Q: A tryptophan sits on a helix in this binding site, among several acidic residues. The target is a bacterial DNA mimic protein DMP19 C-terminal domain-containing protein: MLSEKDKRWDRFISEICYRDSATLSEIQKKAVLCFWYDAEMNNGGFSGYSDVFPDTDLKELESALKEIANDDFVDNLRKAITDGKADGWVETDRAFYRFEPSLSTLLEEYVEANKDVIFD
The starting nanobody is: EVQLVESGGGLVQPGRSLTLSCAASGSISSFAMMGWYRQAPGKQRELVAAIVFGREIYADSVKGRFTISRDNAKNSIYLQMNSLRPEDTALYYCARLDYRGGFTWYWGQGTQVTVSS

Folding the sequences together gives this model.
Amino acid sequence: MLSEKDKRWDRFISEICYRDSATLSEIQKKAVLCFWYDAEMNNGGFSGYSDVFPDTDLKELESALKEIANDDFVDNLRKAITDGKADGWVETDRAFYRFEPSLSTLLEEYVEANKDVIFD
Amino acid sequence: EVQLVESGGGLVQPGRSLTLSCAASGSISSFAMMGWYRQAPGKQRELVAAIVFGREIYADSVKGRFTISRDNAKNSIYLQMNSLRPEDTALYYCARLDYRGGFTWYWGQGTQVTVSS
Repeated sequence: MLSEKDKRWDRFISEICYRDSATLSEIQKKAVLCFWYDAEMNNGGFSGYSDVFPDTDLKELESALKEIANDDFVDNLRKAITDGKADGWVETDRAFYRFEPSLSTLLEEYVEANKDVIFD
Repeated sequence: EVQLVESGGGLVQPGRSLTLSCAASGSISSFAMMGWYRQAPGKQRELVAAIVFGREIYADSVKGRFTISRDNAKNSIYLQMNSLRPEDTALYYCARLDYRGGFTWYWGQGTQVTVSS
């Protein structure tokens, strides 16, 4: 049996995450940026994310991580941009996978905490 | 563990059609997203089409030509590819994203689609 929190998480994904960014509010844009960053980091790491989303405004992603996640994720992204290419983002990815709480956890909590404004 | 098996690829002439199939088996969550990605030589892997809770999403390059569908009873998705063009030539991957309790991607081995005269 799905909790109401779980139903809202499913709804966030199905109704919001696949929409054109031009149709999204600012809170929705930040959440969607974090969603796809988390999804693709858990797929092929930072290089995989950059391959799938080559047009991401990385300053917007940084702002989204600052609001939704924490300084660990923000610092890791900054290092990925400035230094990560040197080792093929191995250290970036390793750090990302070990952060506690995970970005998935932080994003789900953010959607839940903002349930009254994040849905249309 | 989830296993994804693609089929239906092949060599076809421009303007012809193919149907790709992907069957999912194993320990399957009912809360997954499923879709098709493709990668051409020297190109980035790109989303082709996906289904999330009955919503169909298409890349602009395939809208009007490709149709994704799902048979929930068989845990399968299909990609009907009409009016194929040489630029559709790629290795096509079935993908599944389980998003409960963290993100887990599952990928098939890929099926080759080649469009040439």
How do they meet?

A: The nanobody's CDR3 lies against that tryptophan, target W9, and reaches target A39 and N43, while CDR2 covers target S14 and Y18. Numbering runs sequentially along each chain, not by an antibody scheme. Nothing here is measured: all structures and binding effects are computed.

Q: What does the candidate W105→Y do?

A: Computed binding goes down sharply. In the template, meaning the best design so far, W105 of CDR3 rests on target A39 and N43 and hydrogen-bonds to the A39 backbone. Tyrosine probably cannot match that geometry, though the candidate has no reliable pose to inspect.

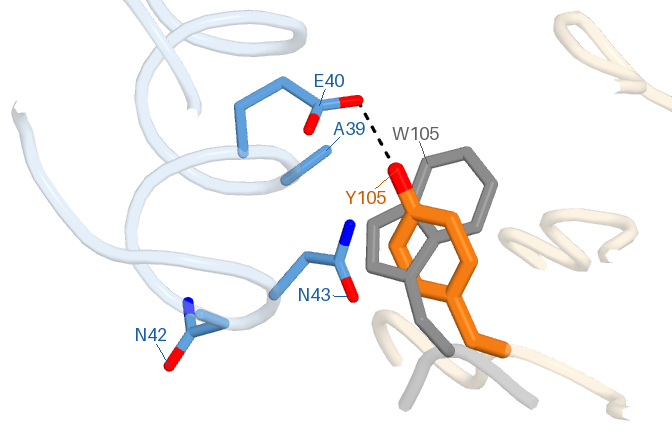
W105→Y beside target A39, E40, N42 and N43, with the old side chain gray, the new one orange and target residues blue. Here and below, any dashes link polar atoms that lie close in one sampled model; the text follows the consensus of the predictions, so the two can differ.

Q: And R100→N + W105→H?

A: The pair is expected to hurt badly. Asparagine lacks the charge for CDR3's salt bridge from R100 to target D10, and histidine offers less surface than tryptophan. The binder's placement becomes uncertain, and either mutation could be responsible.

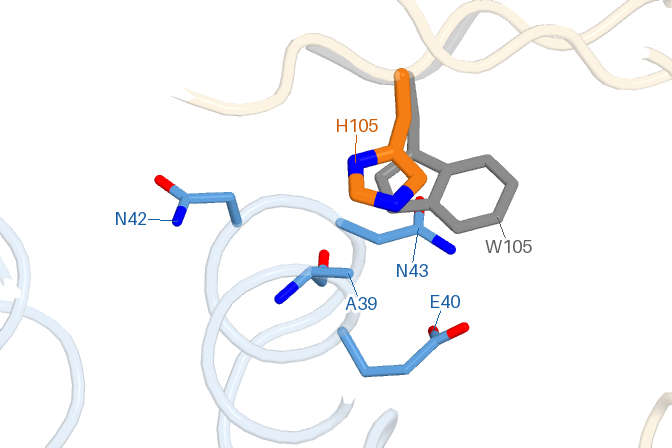
W105→H laid onto the template's pose, near target A39, E40, N42 and N43.

Q: What about F53→H + Y99→F?

A: Computed binding falls steeply. F53 in CDR2 lies against target D10 and S14, while Y99 in CDR3 contacts target W9, D10 and I13. Both positions stay aromatic, yet no dependable pose emerges. The more polar ring or the missing hydroxyl might matter.

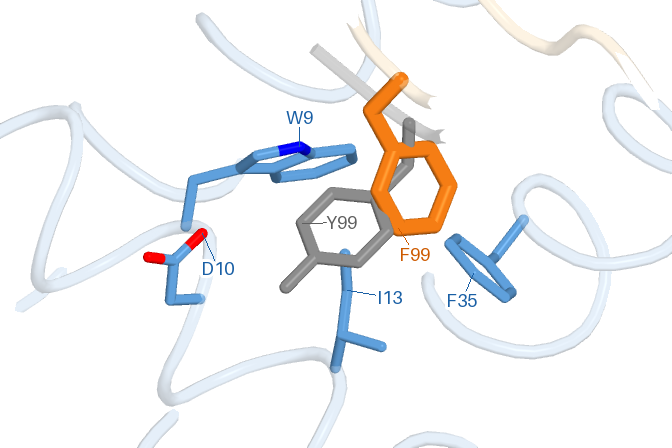
Y99→F overlaid on the template's pose, with target W9, D10, I13 and F35.

Q: How does F53→G + D98→A fare?

A: It is expected to hurt greatly. Glycine removes the ring touching target D10 and S14. Binder D98 has no lasting target contact, but might shape CDR3. With the pose unresolved, the contacts cannot assign blame.

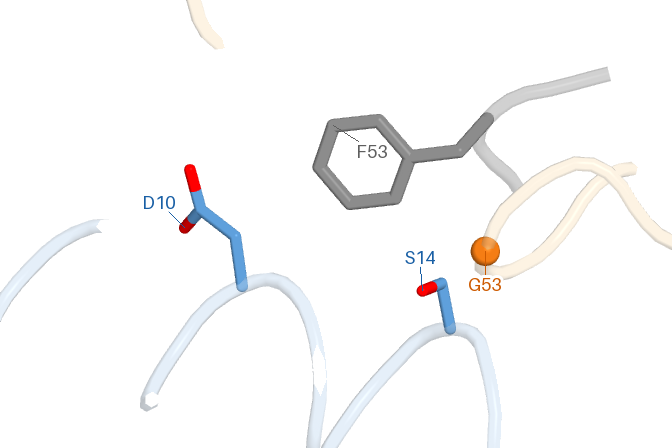
F53→G placed on the template's pose, beside target D10 and S14.

Q: What happens with R100→H alone?

A: Computed binding goes far down, and no arrangement is trustworthy. Histidine is shorter than arginine and mostly neutral, so it probably cannot keep the salt bridge to target D10.

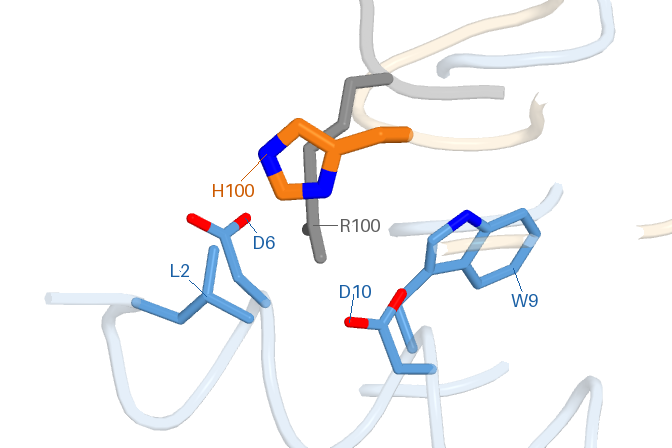
R100→H with target L2, D6, W9 and D10.

Q: And M33→A + F53→G?

A: On this template, they are expected to hurt severely. M33 in CDR1 only grazes target Y18, and binder F53 covers target D10 and S14. Both side chains shrink, and the binder no longer has a well-defined position.

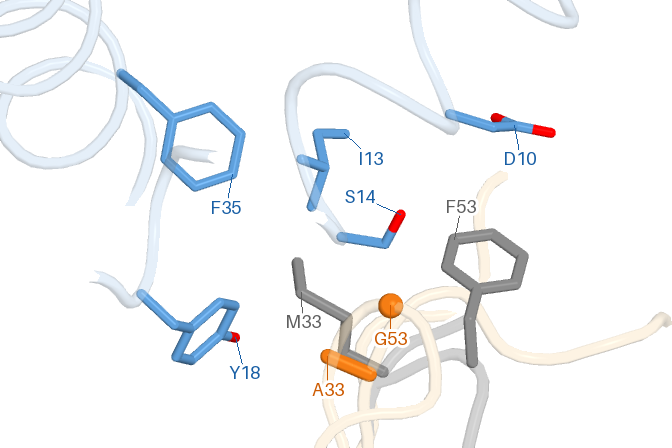
M33→A + F53→G laid onto the template's pose, near target D10, S14 and Y18.

Q: What does R100→E do?

A: Down goes computed binding, by a wide margin. A negative charge replaces the positive partner of target D10. Repulsion is plausible, although there is no reliable pose to show it.

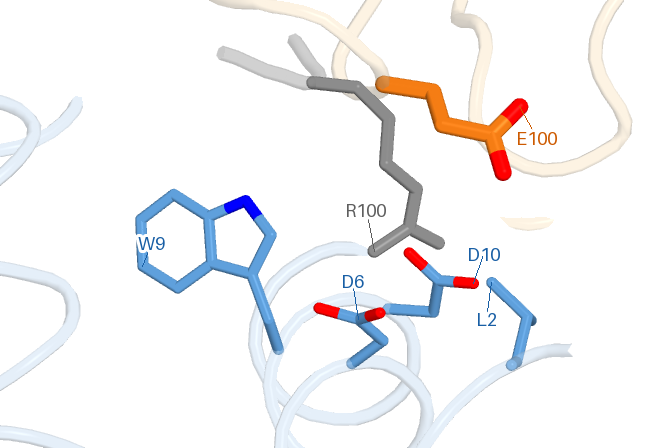
R100→E overlaid on the template's pose, with target L2, D6, W9 and D10.

Q: How about G54→E?

A: It is expected to help greatly, and this candidate becomes the template. Neither glycine nor glutamate at this CDR2 position steadily touches the target, and binder F53 loses its contact with target S14, so the contacts don't explain the gain. Replacing a flexible glycine may change the loop's preferred shape.

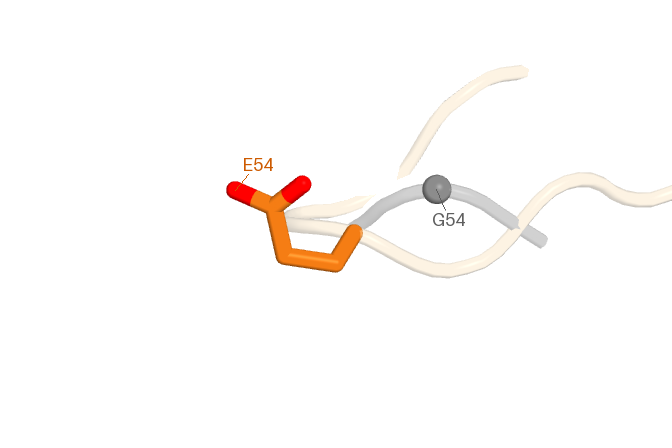
G54→E, with no target residue close enough to draw.

Q: With E54 in place, what does Y99→V + W105→M do?

A: Computed binding drops heavily, leaving the pose uncertain. In this template Y99 leans on target I13 and bonds through its backbone to target W9, while binder W105 sits on target A39 and N43. Losing both aromatic side chains probably strips much of CDR3's contact surface.

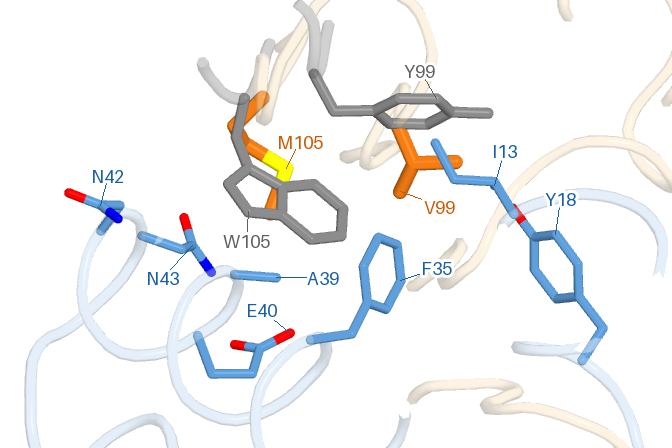
Y99→V + W105→M near target I13, F35, A39 and N43.

Q: And F31→R + W105→Y?

A: This is expected to hurt a great deal. F31 in CDR1 only brushes target D10 here, whereas binder W105 bonds to the backbone of target A39. No convincing pose results. W105→Y was damaging alone earlier, so it may suffice; the arginine's effect is unknown.

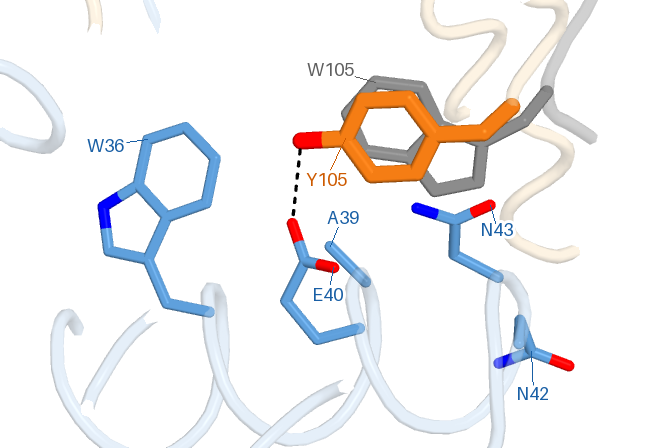
W105→Y among target W36, A39, E40, N42 and N43.

Q: What comes of M33→E + F53→G?

A: Computed binding goes down markedly. The pose shifts, and binder position 33, once skimming target Y18, puts a negative charge near target E40, which probably repels it. Binder G53 leaves target D10 and just reaches Y18. New hydrogen bonds, from binder A32 to target Y18 and binder Y37 to target N43, come with lost packing on target S14, Y18 and P54.

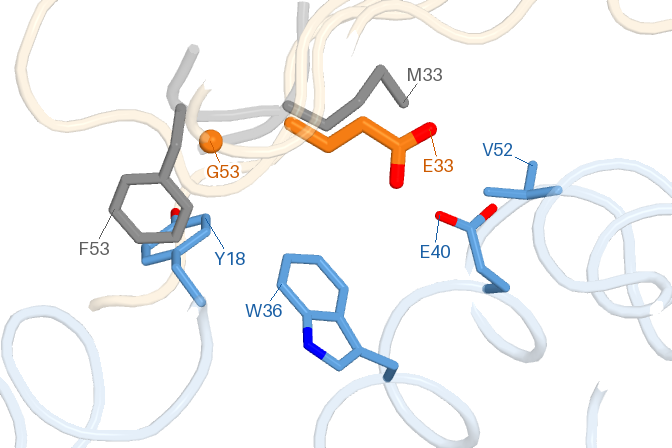
M33→E + F53→G with the old binder laid onto the new pose, near target Y18, W36, E40 and V52.

Q: What about Y99→R?

A: Arginine is expected to hurt substantially, and its placement is unclear. The tyrosine lies on target I13, so this spot may prefer a ring to a flexible, charged chain despite the acidic surroundings.

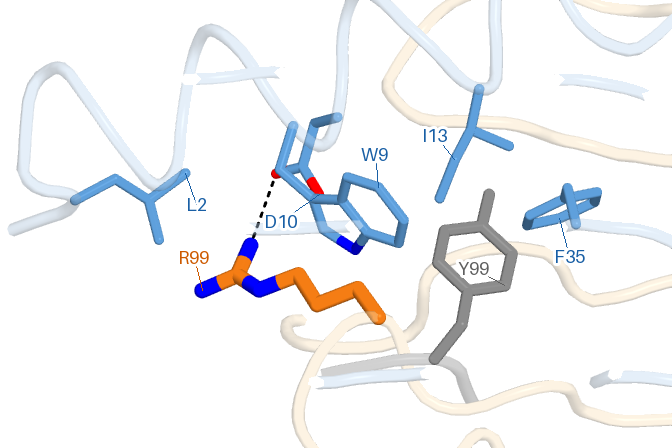
Y99→R with target L2, W9, D10, I13 and F35.

Q: And I28→T + M34→E?

A: Computed binding goes down a long way. Neither CDR1 position holds a target contact before or after, so the interface offers no explanation. Polar replacements for these hydrophobic residues may disturb the nanobody's own packing.

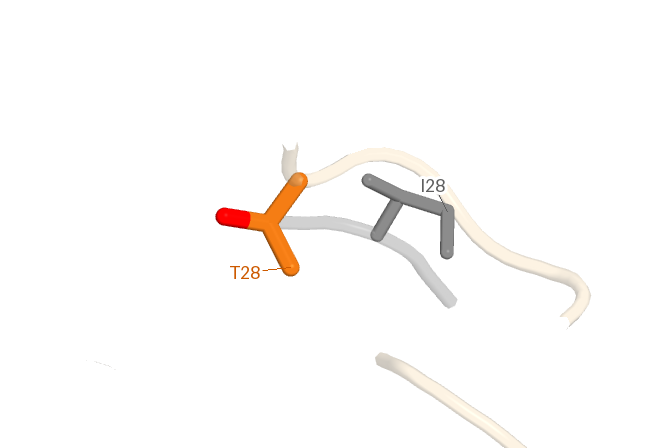
I28→T, with no target residue near enough to show.

Q: How does V52→L + R100→K do?

A: Together they are expected to hurt considerably. Binder V52 touches target I13, S14 and Y18; leucine loses Y18. Lysine forms salt bridges with target D6 and E108 instead of D10. Binder F53 also leaves D10, and binder R55 loses its hydrogen bond to the target S14 backbone. Even conservative swaps can rearrange an interface, though neither is isolated here.

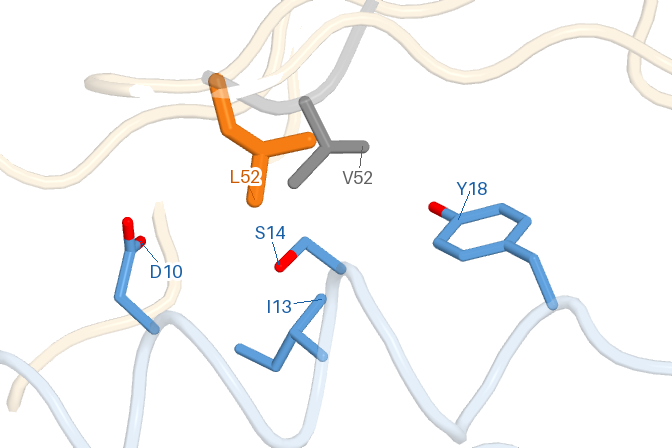
V52→L beside target D10, I13, S14 and Y18.

Q: What does M33→A + F53→G do on the E54 template?

A: Computed binding goes up strongly, and both mutations join the template. Binder A33 still grazes target Y18, and G53 gives up the contact with target D10. In CDR3, L97 gains packing on target F35 and W105 on target W36, while F103 loses target N42. Smaller side chains may let CDR3 settle differently. The same pair fares badly without E54, so its benefit depends on that background.

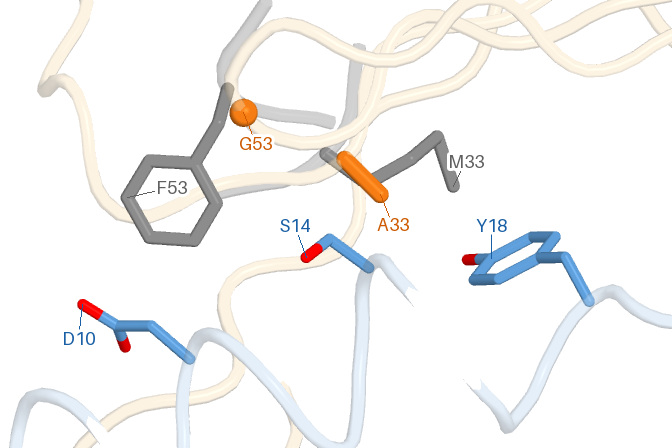
M33→A + F53→G with target D10, S14 and Y18.

Q: And Y99→D?

A: It is expected to hurt badly, with no dependable pose. The template's Y99 rests on target D10 and I13, and its backbone bonds to target W9. Aspartate removes the ring and would probably bring like charge near D10.

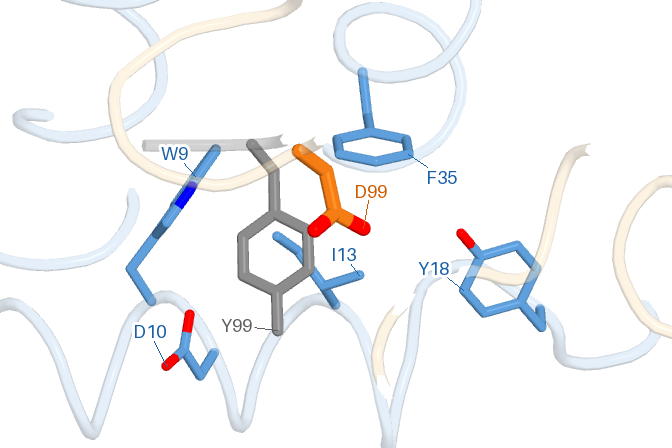
Y99→D near target W9, D10, I13, Y18 and F35.

Q: Which design is best overall?

A: The one carrying M33→A + F53→G + G54→E, with a confidently modelled interface and computed binding far above the start: EVQLVESGGGLVQPGRSLTLSCAASGSISSFAAMGWYRQAPGKQRELVAAIVGEREIYADSVKGRFTISRDNAKNSIYLQMNSLRPEDTALYYCARLDYRGGFTWYWGQGTQVTVSS

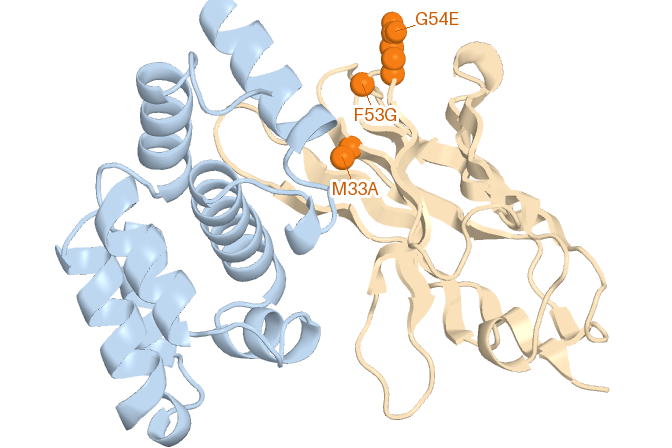
The whole final complex, target pale blue and binder pale orange, with the side chains changed from the start as orange spheres.

Q: What does this target want from a binder?

A: The predictions favor an aromatic CDR3 with a well-placed positive charge: Y99 against target D10 and I13, R100 paired with target D10, and W105 lying on target W36 and N43 while bonding to the A39 backbone. Every candidate altering these three does far worse, including single mutations at each.

Around them, binder F103 spans target W9, F35 and A39, binder V52 and I57 offer hydrophobic surface to target Y18, and binder R55 bonds to the target S14 backbone. Framework R45 pairs with target E40, and framework W107 bonds to target N43. These roles rest on modelled contacts, since none is mutated alone.

The predictions also favor glutamate at binder position 54 and, with it present, alanine at 33 together with glycine at 53. They disfavor acidic side chains at binder 99 and 100, probably also at 33, and smaller rings in place of W105.